Interviewer: The target is a thiol-disulfide isomerase or thioredoxin from Nanoarchaeota.

Its sequence: MAEEILSEDDKKALKEMFDKNLKNPVEITVYLDEKNNKETSDFAKKIGELLMQINDKIKFEFLDAYDPKVEEEMKSKNLLIDKYGNRRGPIFVFKKYPGIIYYGLPSGEEFPIFLEDIIHVSNEHFDIDGATAKKLASINEPIDIYVFVTPTCPYCPYMTHHSHQFAMVKSNIRGIMIESYEFPEFAEKFKVYGVPHIAIINKDGNVLTEWEGAIGEMEIFANKIKESLEKASK

The starting binder: MKYDFKPKLDDENLTYVKTYKLRNGFVVEVYKDDDGEYHSRARGRDRNGDEVESYMYLPEFKSPRLQALPYMFVPNPSR

In silico complex, binder last:
Amino acid sequence: MAEEILSEDDKKALKEMFDKNLKNPVEITVYLDEKNNKETSDFAKKIGELLMQINDKIKFEFLDAYDPKVEEEMKSKNLLIDKYGNRRGPIFVFKKYPGIIYYGLPSGEEFPIFLEDIIHVSNEHFDIDGATAKKLASINEPIDIYVFVTPTCPYCPYMTHHSHQFAMVKSNIRGIMIESYEFPEFAEKFKVYGVPHIAIINKDGNVLTEWEGAIGEMEIFANKIKESLEKASK
Amino acid sequence: MKYDFKPKLDDENLTYVKTYKLRNGFVVEVYKDDDGEYHSRARGRDRNGDEVESYMYLPEFKSPRLQALPYMFVPNPSR
């Protein structure tokens, strides 16, 4: 109980990390589901409140996913997943790079990826080499990359990270982490039996390809996406 | 962050630092390597009640308690 309270020294260490690494403000919108995912929506608020205390360049906006105006916004941004169950949040979206998306908490092994995303967005820094960028340059159709995870999945963070980096360099790509225990109907619809489970979704909502297992090299991942699009265009 | 490889605890010269027992049932053991950087092993149960284990190397997190922070927000699995 007291072990979960960050001391002033703990907060100082976290603040020093962000002070050293943040350049520009980072704005994150969190769509909360107090109706169907209350526990994790409450944790999403706590994460945002902590990070805003730590550094004033980090800004969170919390919206009720059942407010009609918010629902209309989410629909227009293609964030609602009502066809996959009743869950509408928590959903994290980075304002400047709206292809960086989390369905569920970036907890456990995903938490460092969330902090890294904040740092990358703040600096407009891409962890993408020339060979990977060349592959991505040929992907010009809208796609969603679904990355199904759990908090203790050891290789899931690679795929979350890679998909979010792709979404930073290509505005037509959305990288979407989906936490399987918080969105069980979503995971069931995709028959997620092991993680990471990856699905590439085209603009019409069709699954182009899917697989289980991490692809550690971004160039191979980018090429797999490119090949799935080429096959679909026959 | 650089996700090249997360060493398992048996693969490093590590000195035990502290264990954090979290309200959600996770237990996070923290170790320090020869460079003074922290490594951790988190153990808990998933939603199905199965034992799970997680290893992390978070050199930017400069306190032992920060090594447990990622697991403080894991939703409480069934007990």

Designer: Every structure and binding effect here is computed, not measured.

Interviewer: The first design makes p.Asp4Glu, p.Glu60Gln and p.Leu66Ile. Binder Asp4 has no steady partner, Glu60 touches target Met17, and helical Leu66 rests on target Leu6, Asp10 and Leu14. What happens?

Designer: A large predicted loss. Ile66 misses target Leu6, and binder residues 21 to 23 lose contacts with target Glu3 and Glu4. Branching near the backbone may suit this helix poorly, though the edits can't be separated.

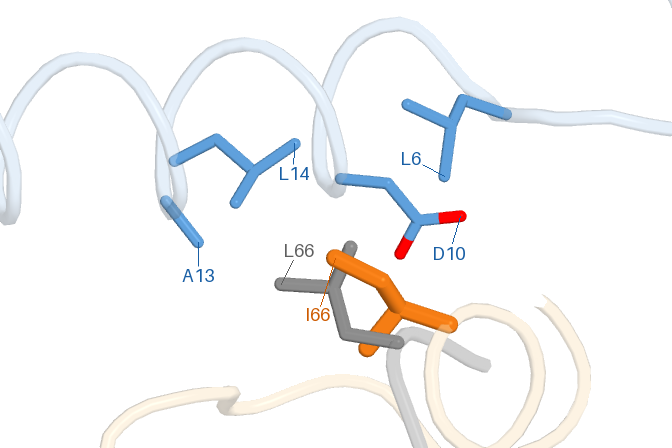
Edit p.Leu66Ile near target Leu6, Asp10 and Leu14, with the old side chain gray, the new orange and the target blue. Each close-up shows one of several predicted models, with close polar atoms joined by dashes; the text goes by what most predictions agree on, which may be fewer bonds.

Interviewer: Next, p.Val52Leu, p.Arg65Val and p.Phe73Gln. Val52 touches target Thr152, Arg65 salt-bridges target Asp10, and Phe73 lies against target Ile47 and Phe111.

Designer: It is predicted to bind far more weakly, with no reliable placement on the target. Losing both a charge pair and an aromatic contact could explain that.

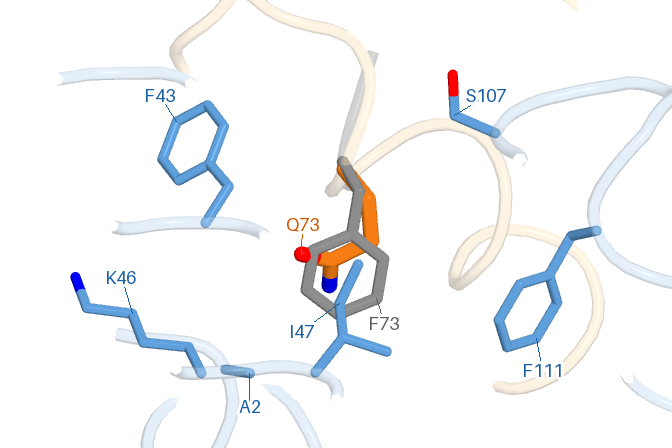
Edit p.Phe73Gln beside target Phe43, Ile47 and Phe111.

Interviewer: What about p.Phe61Thr, p.Leu66Glu and p.Pro75Lys? Phe61 meets target Met17, Phe111 and Leu115, Leu66 is back on target Leu14, and Pro75 touches target Thr40 and Leu105.

Designer: This comes out far behind in the prediction, and its position is uncertain. Polar groups probably fit these oily surfaces badly, and Glu66 might repel target Asp10.

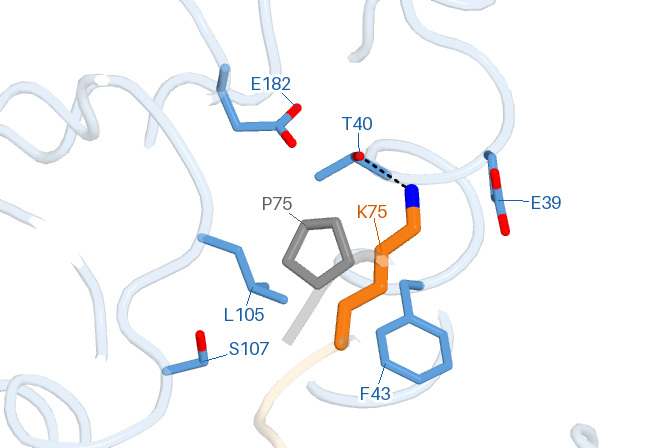
Edit p.Pro75Lys near target Thr40, Phe43 and Leu105.

Interviewer: Now p.Glu60Phe, p.Leu69Val and p.Val74Ile, whose original residues touch target Met17, target Leu50 and Phe111, and target Pro151, respectively.

Designer: It underperforms badly in silico. Phe60 and Ile74 keep those partners, but Val69 reaches only target Leu6, and binder contacts with target Glu3 and Glu4 drop away. Valine may be too short here.

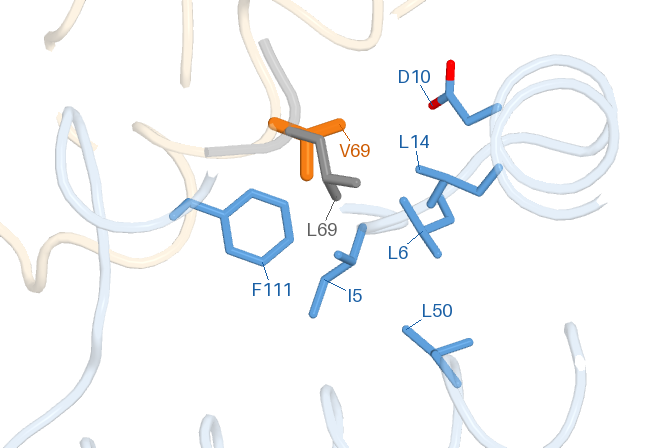
Edit p.Leu69Val among target Leu6, Leu50 and Phe111.

Interviewer: Take p.Thr19Asn, p.Glu60Gln and p.Met72Gly. Thr19 grazes target Glu3, Glu60 contacts target Met17, and helical Met72 leans on target Glu4.

Designer: A much weaker binder is expected, with no dependable docking. Glycine removes a side chain and may loosen the helix.

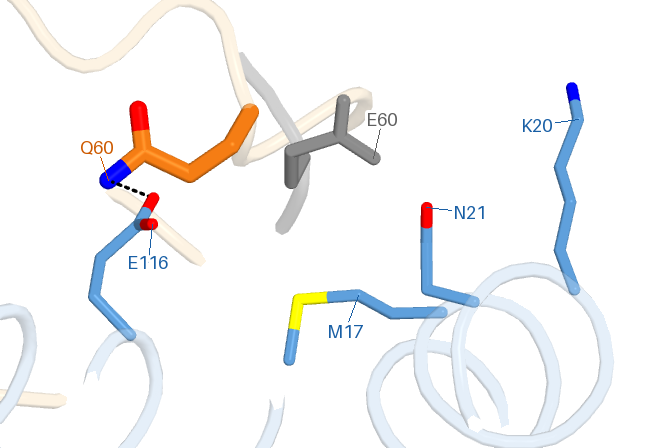
Edit p.Glu60Gln near target Met17 and Glu116.

Interviewer: And p.Tyr20Asn, p.Asp46Asn and p.Val52Asn? Tyr20 brushes target Glu3. On the binder's strands, Asp46 hydrogen-bonds to target Tyr181 and Val52 contacts target Thr152.

Designer: That is a predicted loss. Asn46 bonds to target Thr152 instead, Asn52 still touches it, and binder Asn48 takes over bonding to target Tyr181. Binder Lys21 and Arg65 lose their bonds to target Glu3, which may matter more.

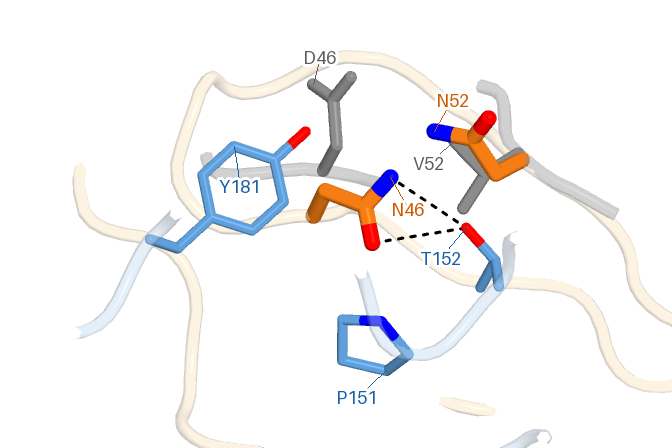
Edits p.Asp46Asn and p.Val52Asn beside target Pro151, Thr152 and Tyr181.

Interviewer: Then p.Asp46Leu, p.Lys62Trp and p.Arg65Asn. Asp46 holds target Tyr181, loop residue Lys62 skims target Ala13, and Arg65 binds target Asp10 and the Glu3 backbone.

Designer: The predicted loss is large, and no trustworthy arrangement emerges. Short, neutral asparagine plausibly cannot replace arginine against this acidic stretch.

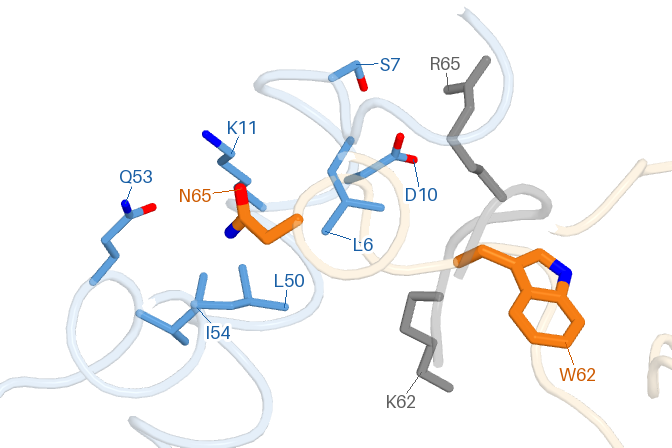
Edits p.Arg65Asn and p.Lys62Trp, overlaid on the parent's pose, near target Leu6, Asp10 and Lys11.

Interviewer: How about p.Tyr3Val, p.Arg23Trp and p.Asp46Met? Tyr3 touches target Ile113, Arg23 target Met1 and Glu4, and Asp46 target Tyr181.

Designer: It comes out about level in the prediction, so the parent stays. Val3 adds target Pro157, Trp23 meets target Met1 and Phe43, and Met46 covers target Pro151 and Tyr181. New packing may offset lost hydrogen bonds to target Glu3.

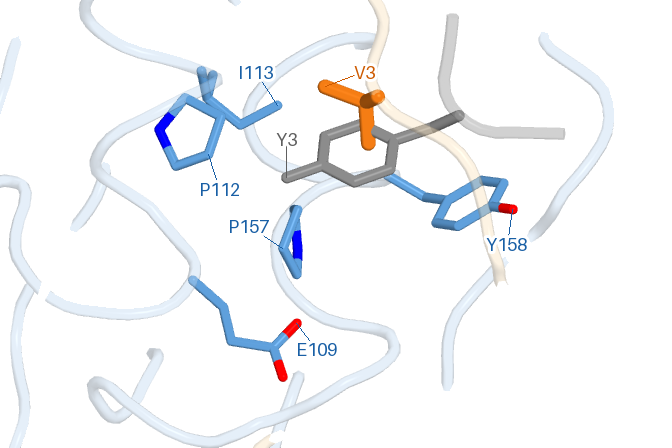
Edit p.Tyr3Val near target Pro112, Ile113 and Pro157.

Interviewer: Consider p.Tyr3Ile, p.Arg47Met and p.Ser63Tyr, all in loops. Tyr3 contacts target Ile113, while Arg47 hydrogen-bonds to the target Tyr181 backbone and Ser63 to target Asp10.

Designer: In silico, it underperforms by a wide margin. Ile3 shifts to target Pro112, Met47 only packs against target Tyr181, and Tyr63 lies on target Asp9 and Ala13. Both hydrogen bonds vanish, a likely contributor.

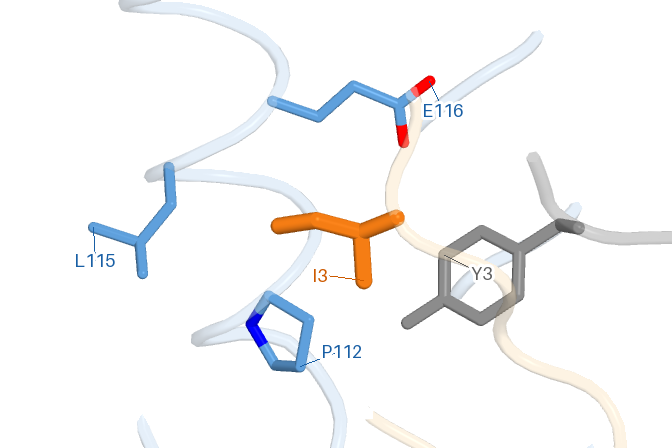
Edit p.Tyr3Ile, with the old binder overlaid on the new pose, near target Pro112, Leu115 and Glu116.

Interviewer: Next come p.Ser63Thr, p.Arg65Lys and p.Tyr71Phe. Ser63 and Arg65 both engage target Asp10, and helical Tyr71 sits on target Gly108.

Designer: This is predicted to bind more tightly and becomes the parent. Thr63 keeps the hydrogen bond and adds packing on target Asp10. Lys65 gives up the salt bridge but bonds to the target Ile5 backbone, while Phe71 stays on target Gly108. Threonine's extra methyl may help, though no edit is isolated.

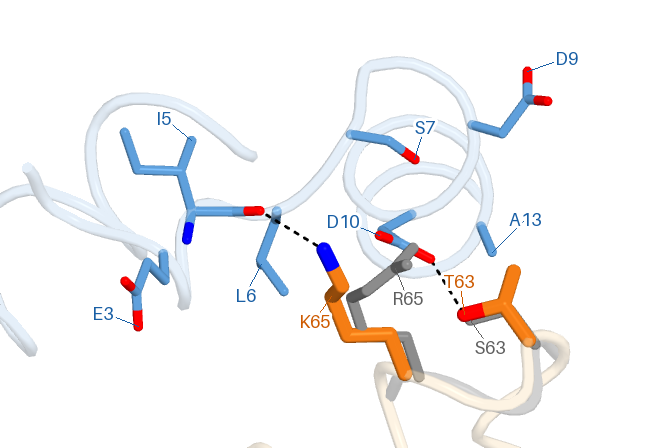
Edits p.Arg65Lys and p.Ser63Thr near target Ile5, Leu6 and Asp10.

Interviewer: From there, p.Lys2Arg, p.Asp46Trp and p.Met56Gln. Lys2 lacks a regular partner, Asp46 bonds to target Tyr181, and strand residue Met56 packs against target Glu109 and Pro112.

Designer: It is expected to be a weaker binder. Trp46 retains the bond and adds target Pro151, while Gln56 makes only glancing contact. A polar amide may be unwelcome there, but the contacts don't settle it.

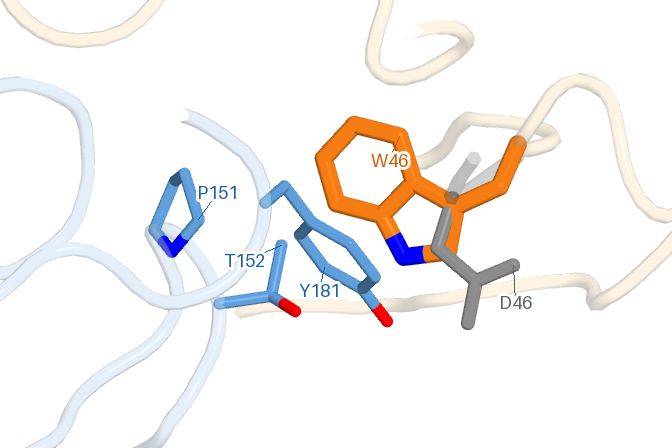
Edit p.Asp46Trp beside target Pro151, Thr152 and Tyr181.

Interviewer: What of p.Met56Ala, p.Glu60Asp and p.Asn76Pro? Met56 again covers target Glu109 and Pro112, Glu60 touches target Met17, and loop residue Asn76 barely reaches target Glu39.

Designer: A predicted gain, and all three carry forward. Pro76 packs on target Glu39 and Phe43. Ala56 makes little contact and Asp60 sits near like-charged target Glu116, yet binder Met1, Tyr3 and Asp4 gain target Asp127, Glu116 and Tyr158, respectively. Perhaps the smaller alanine lets the binder's N-terminus settle closer.

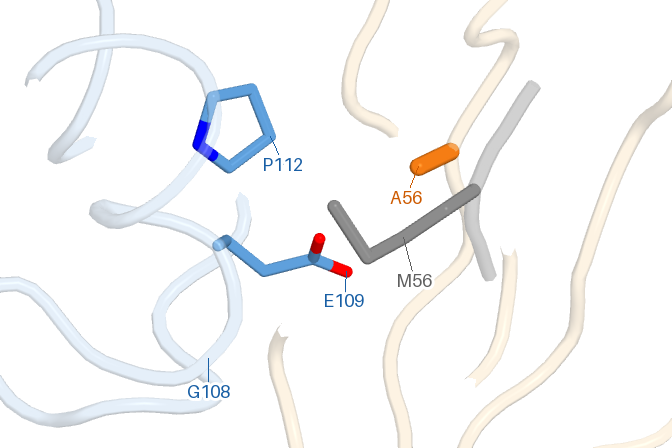
Edit p.Met56Ala near target Gly108, Glu109 and Pro112.

Interviewer: On that parent, p.Lys62Phe, p.Phe71Met and p.Phe73Tyr. Lys62 grazes target Ala13, Phe71 touches target Gly108, Glu109 and Thr152, and Phe73 nestles among target Lys46, Ile47, Leu50 and Phe111.

Designer: It falls far behind in the prediction, without a credible bound position. Burying a hydroxyl at 73 could be costly, although both designs with an aromatic at 62 also fare poorly.

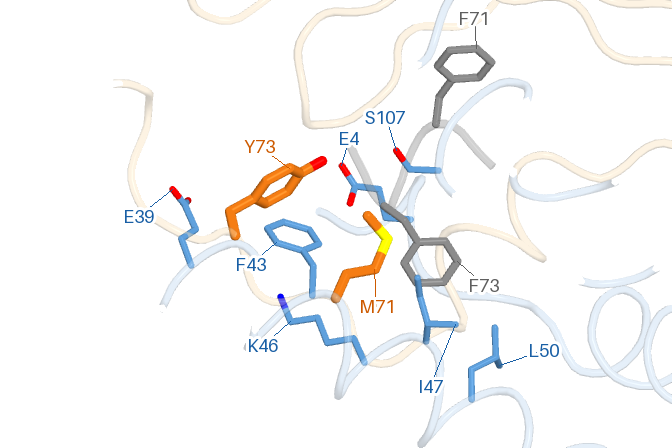
Edits p.Phe73Tyr and p.Phe71Met, overlaid on the parent's pose, near target Phe43, Ile47 and Leu50.

Interviewer: Now p.Asp4Lys, p.Thr63Ser and p.Phe71Trp. Asp4 hydrogen-bonds to target Tyr158, Thr63 bonds and packs with target Asp10, and Phe71 lies over target Gly108.

Designer: The model has it binding more weakly. Trp71 adds target Pro151, but Lys4 loses its bond, Ser63 loses its packing, and binder Phe5 leaves target Ile113. Those losses probably outweigh the larger ring's reach.

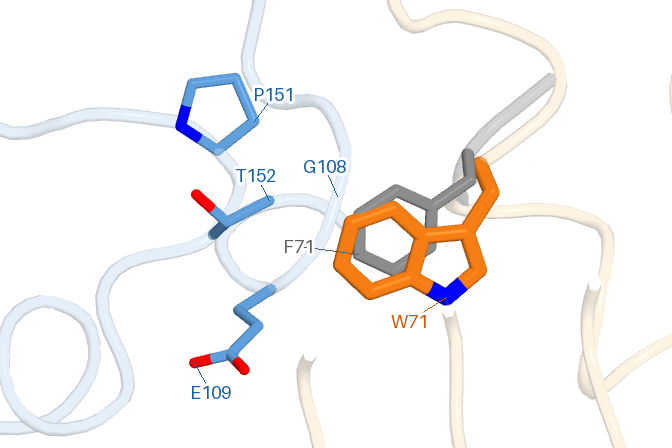
Edit p.Phe71Trp near target Gly108, Glu109, Pro151 and Thr152.

Interviewer: And p.Lys21Leu, p.Arg23Gly and p.Leu69Arg? The backbones of Lys21 and Arg23 bond to target Glu3 and Glu4, and Leu69 contacts target Leu6, Leu50 and Phe111.

Designer: A large predicted loss, with the complex left uncertain. Arginine would put charge into a hydrophobic patch, and glycine may loosen the backbone pairing.

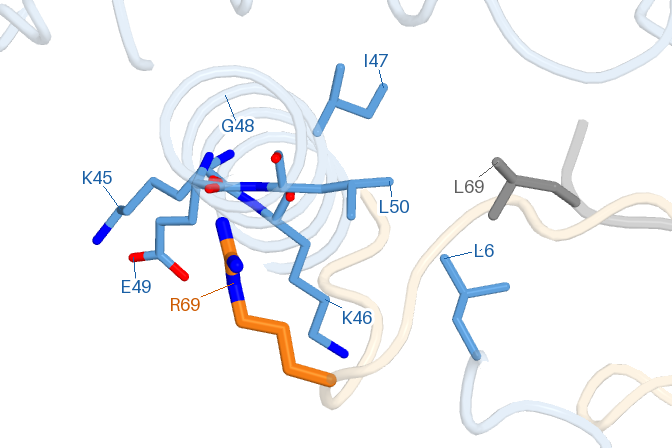
Edit p.Leu69Arg, overlaid on the parent's pose, near target Leu6, Ile47 and Leu50.

Interviewer: Which design is best overall?

Designer: The one carrying p.Met56Ala, p.Glu60Asp, p.Ser63Thr, p.Arg65Lys, p.Tyr71Phe and p.Asn76Pro. It outperforms the start in silico, with a confidently modelled interface.

Its sequence: MKYDFKPKLDDENLTYVKTYKLRNGFVVEVYKDDDGEYHSRARGRDRNGDEVESYAYLPDFKTPKLQALPFMFVPPPSR

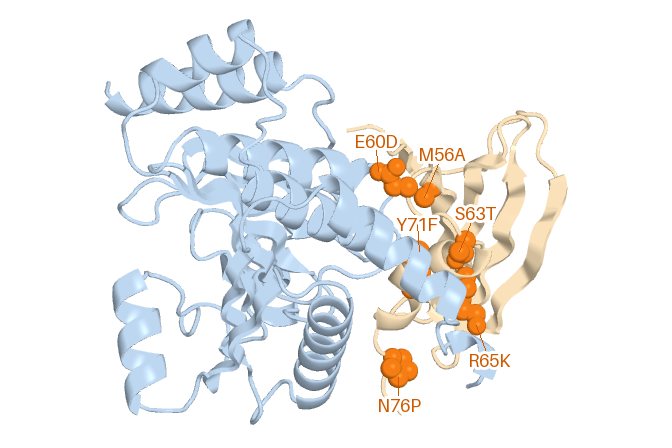
The final complex, target pale blue and binder pale orange, with changed side chains as orange spheres.

Interviewer: What does this target want from a binder?

Designer: The predictions favor hydrophobic Phe61, Leu66, Leu69 and Phe73 on the binder, covering the target patch around Leu14, Met17, Ile47, Leu50 and Phe111. By target Asp10, they favor a small hydroxyl-bearing residue at binder position 63 and a long, positive one at 65. Binder Phe71 suits target Gly108, and Pro76 suits target Phe43. At the edges, the preferred model has binder Asp4 and Phe5 on target Tyr158, Asp46 on target Tyr181, and backbone bonds to target Glu3 and Glu4.

The predictions argue against polar or shortened side chains in the hydrophobic patch, glycine in the helix, and bulky rings at binder positions 62 and 63. Because edits always come in groups, each preference remains an inference.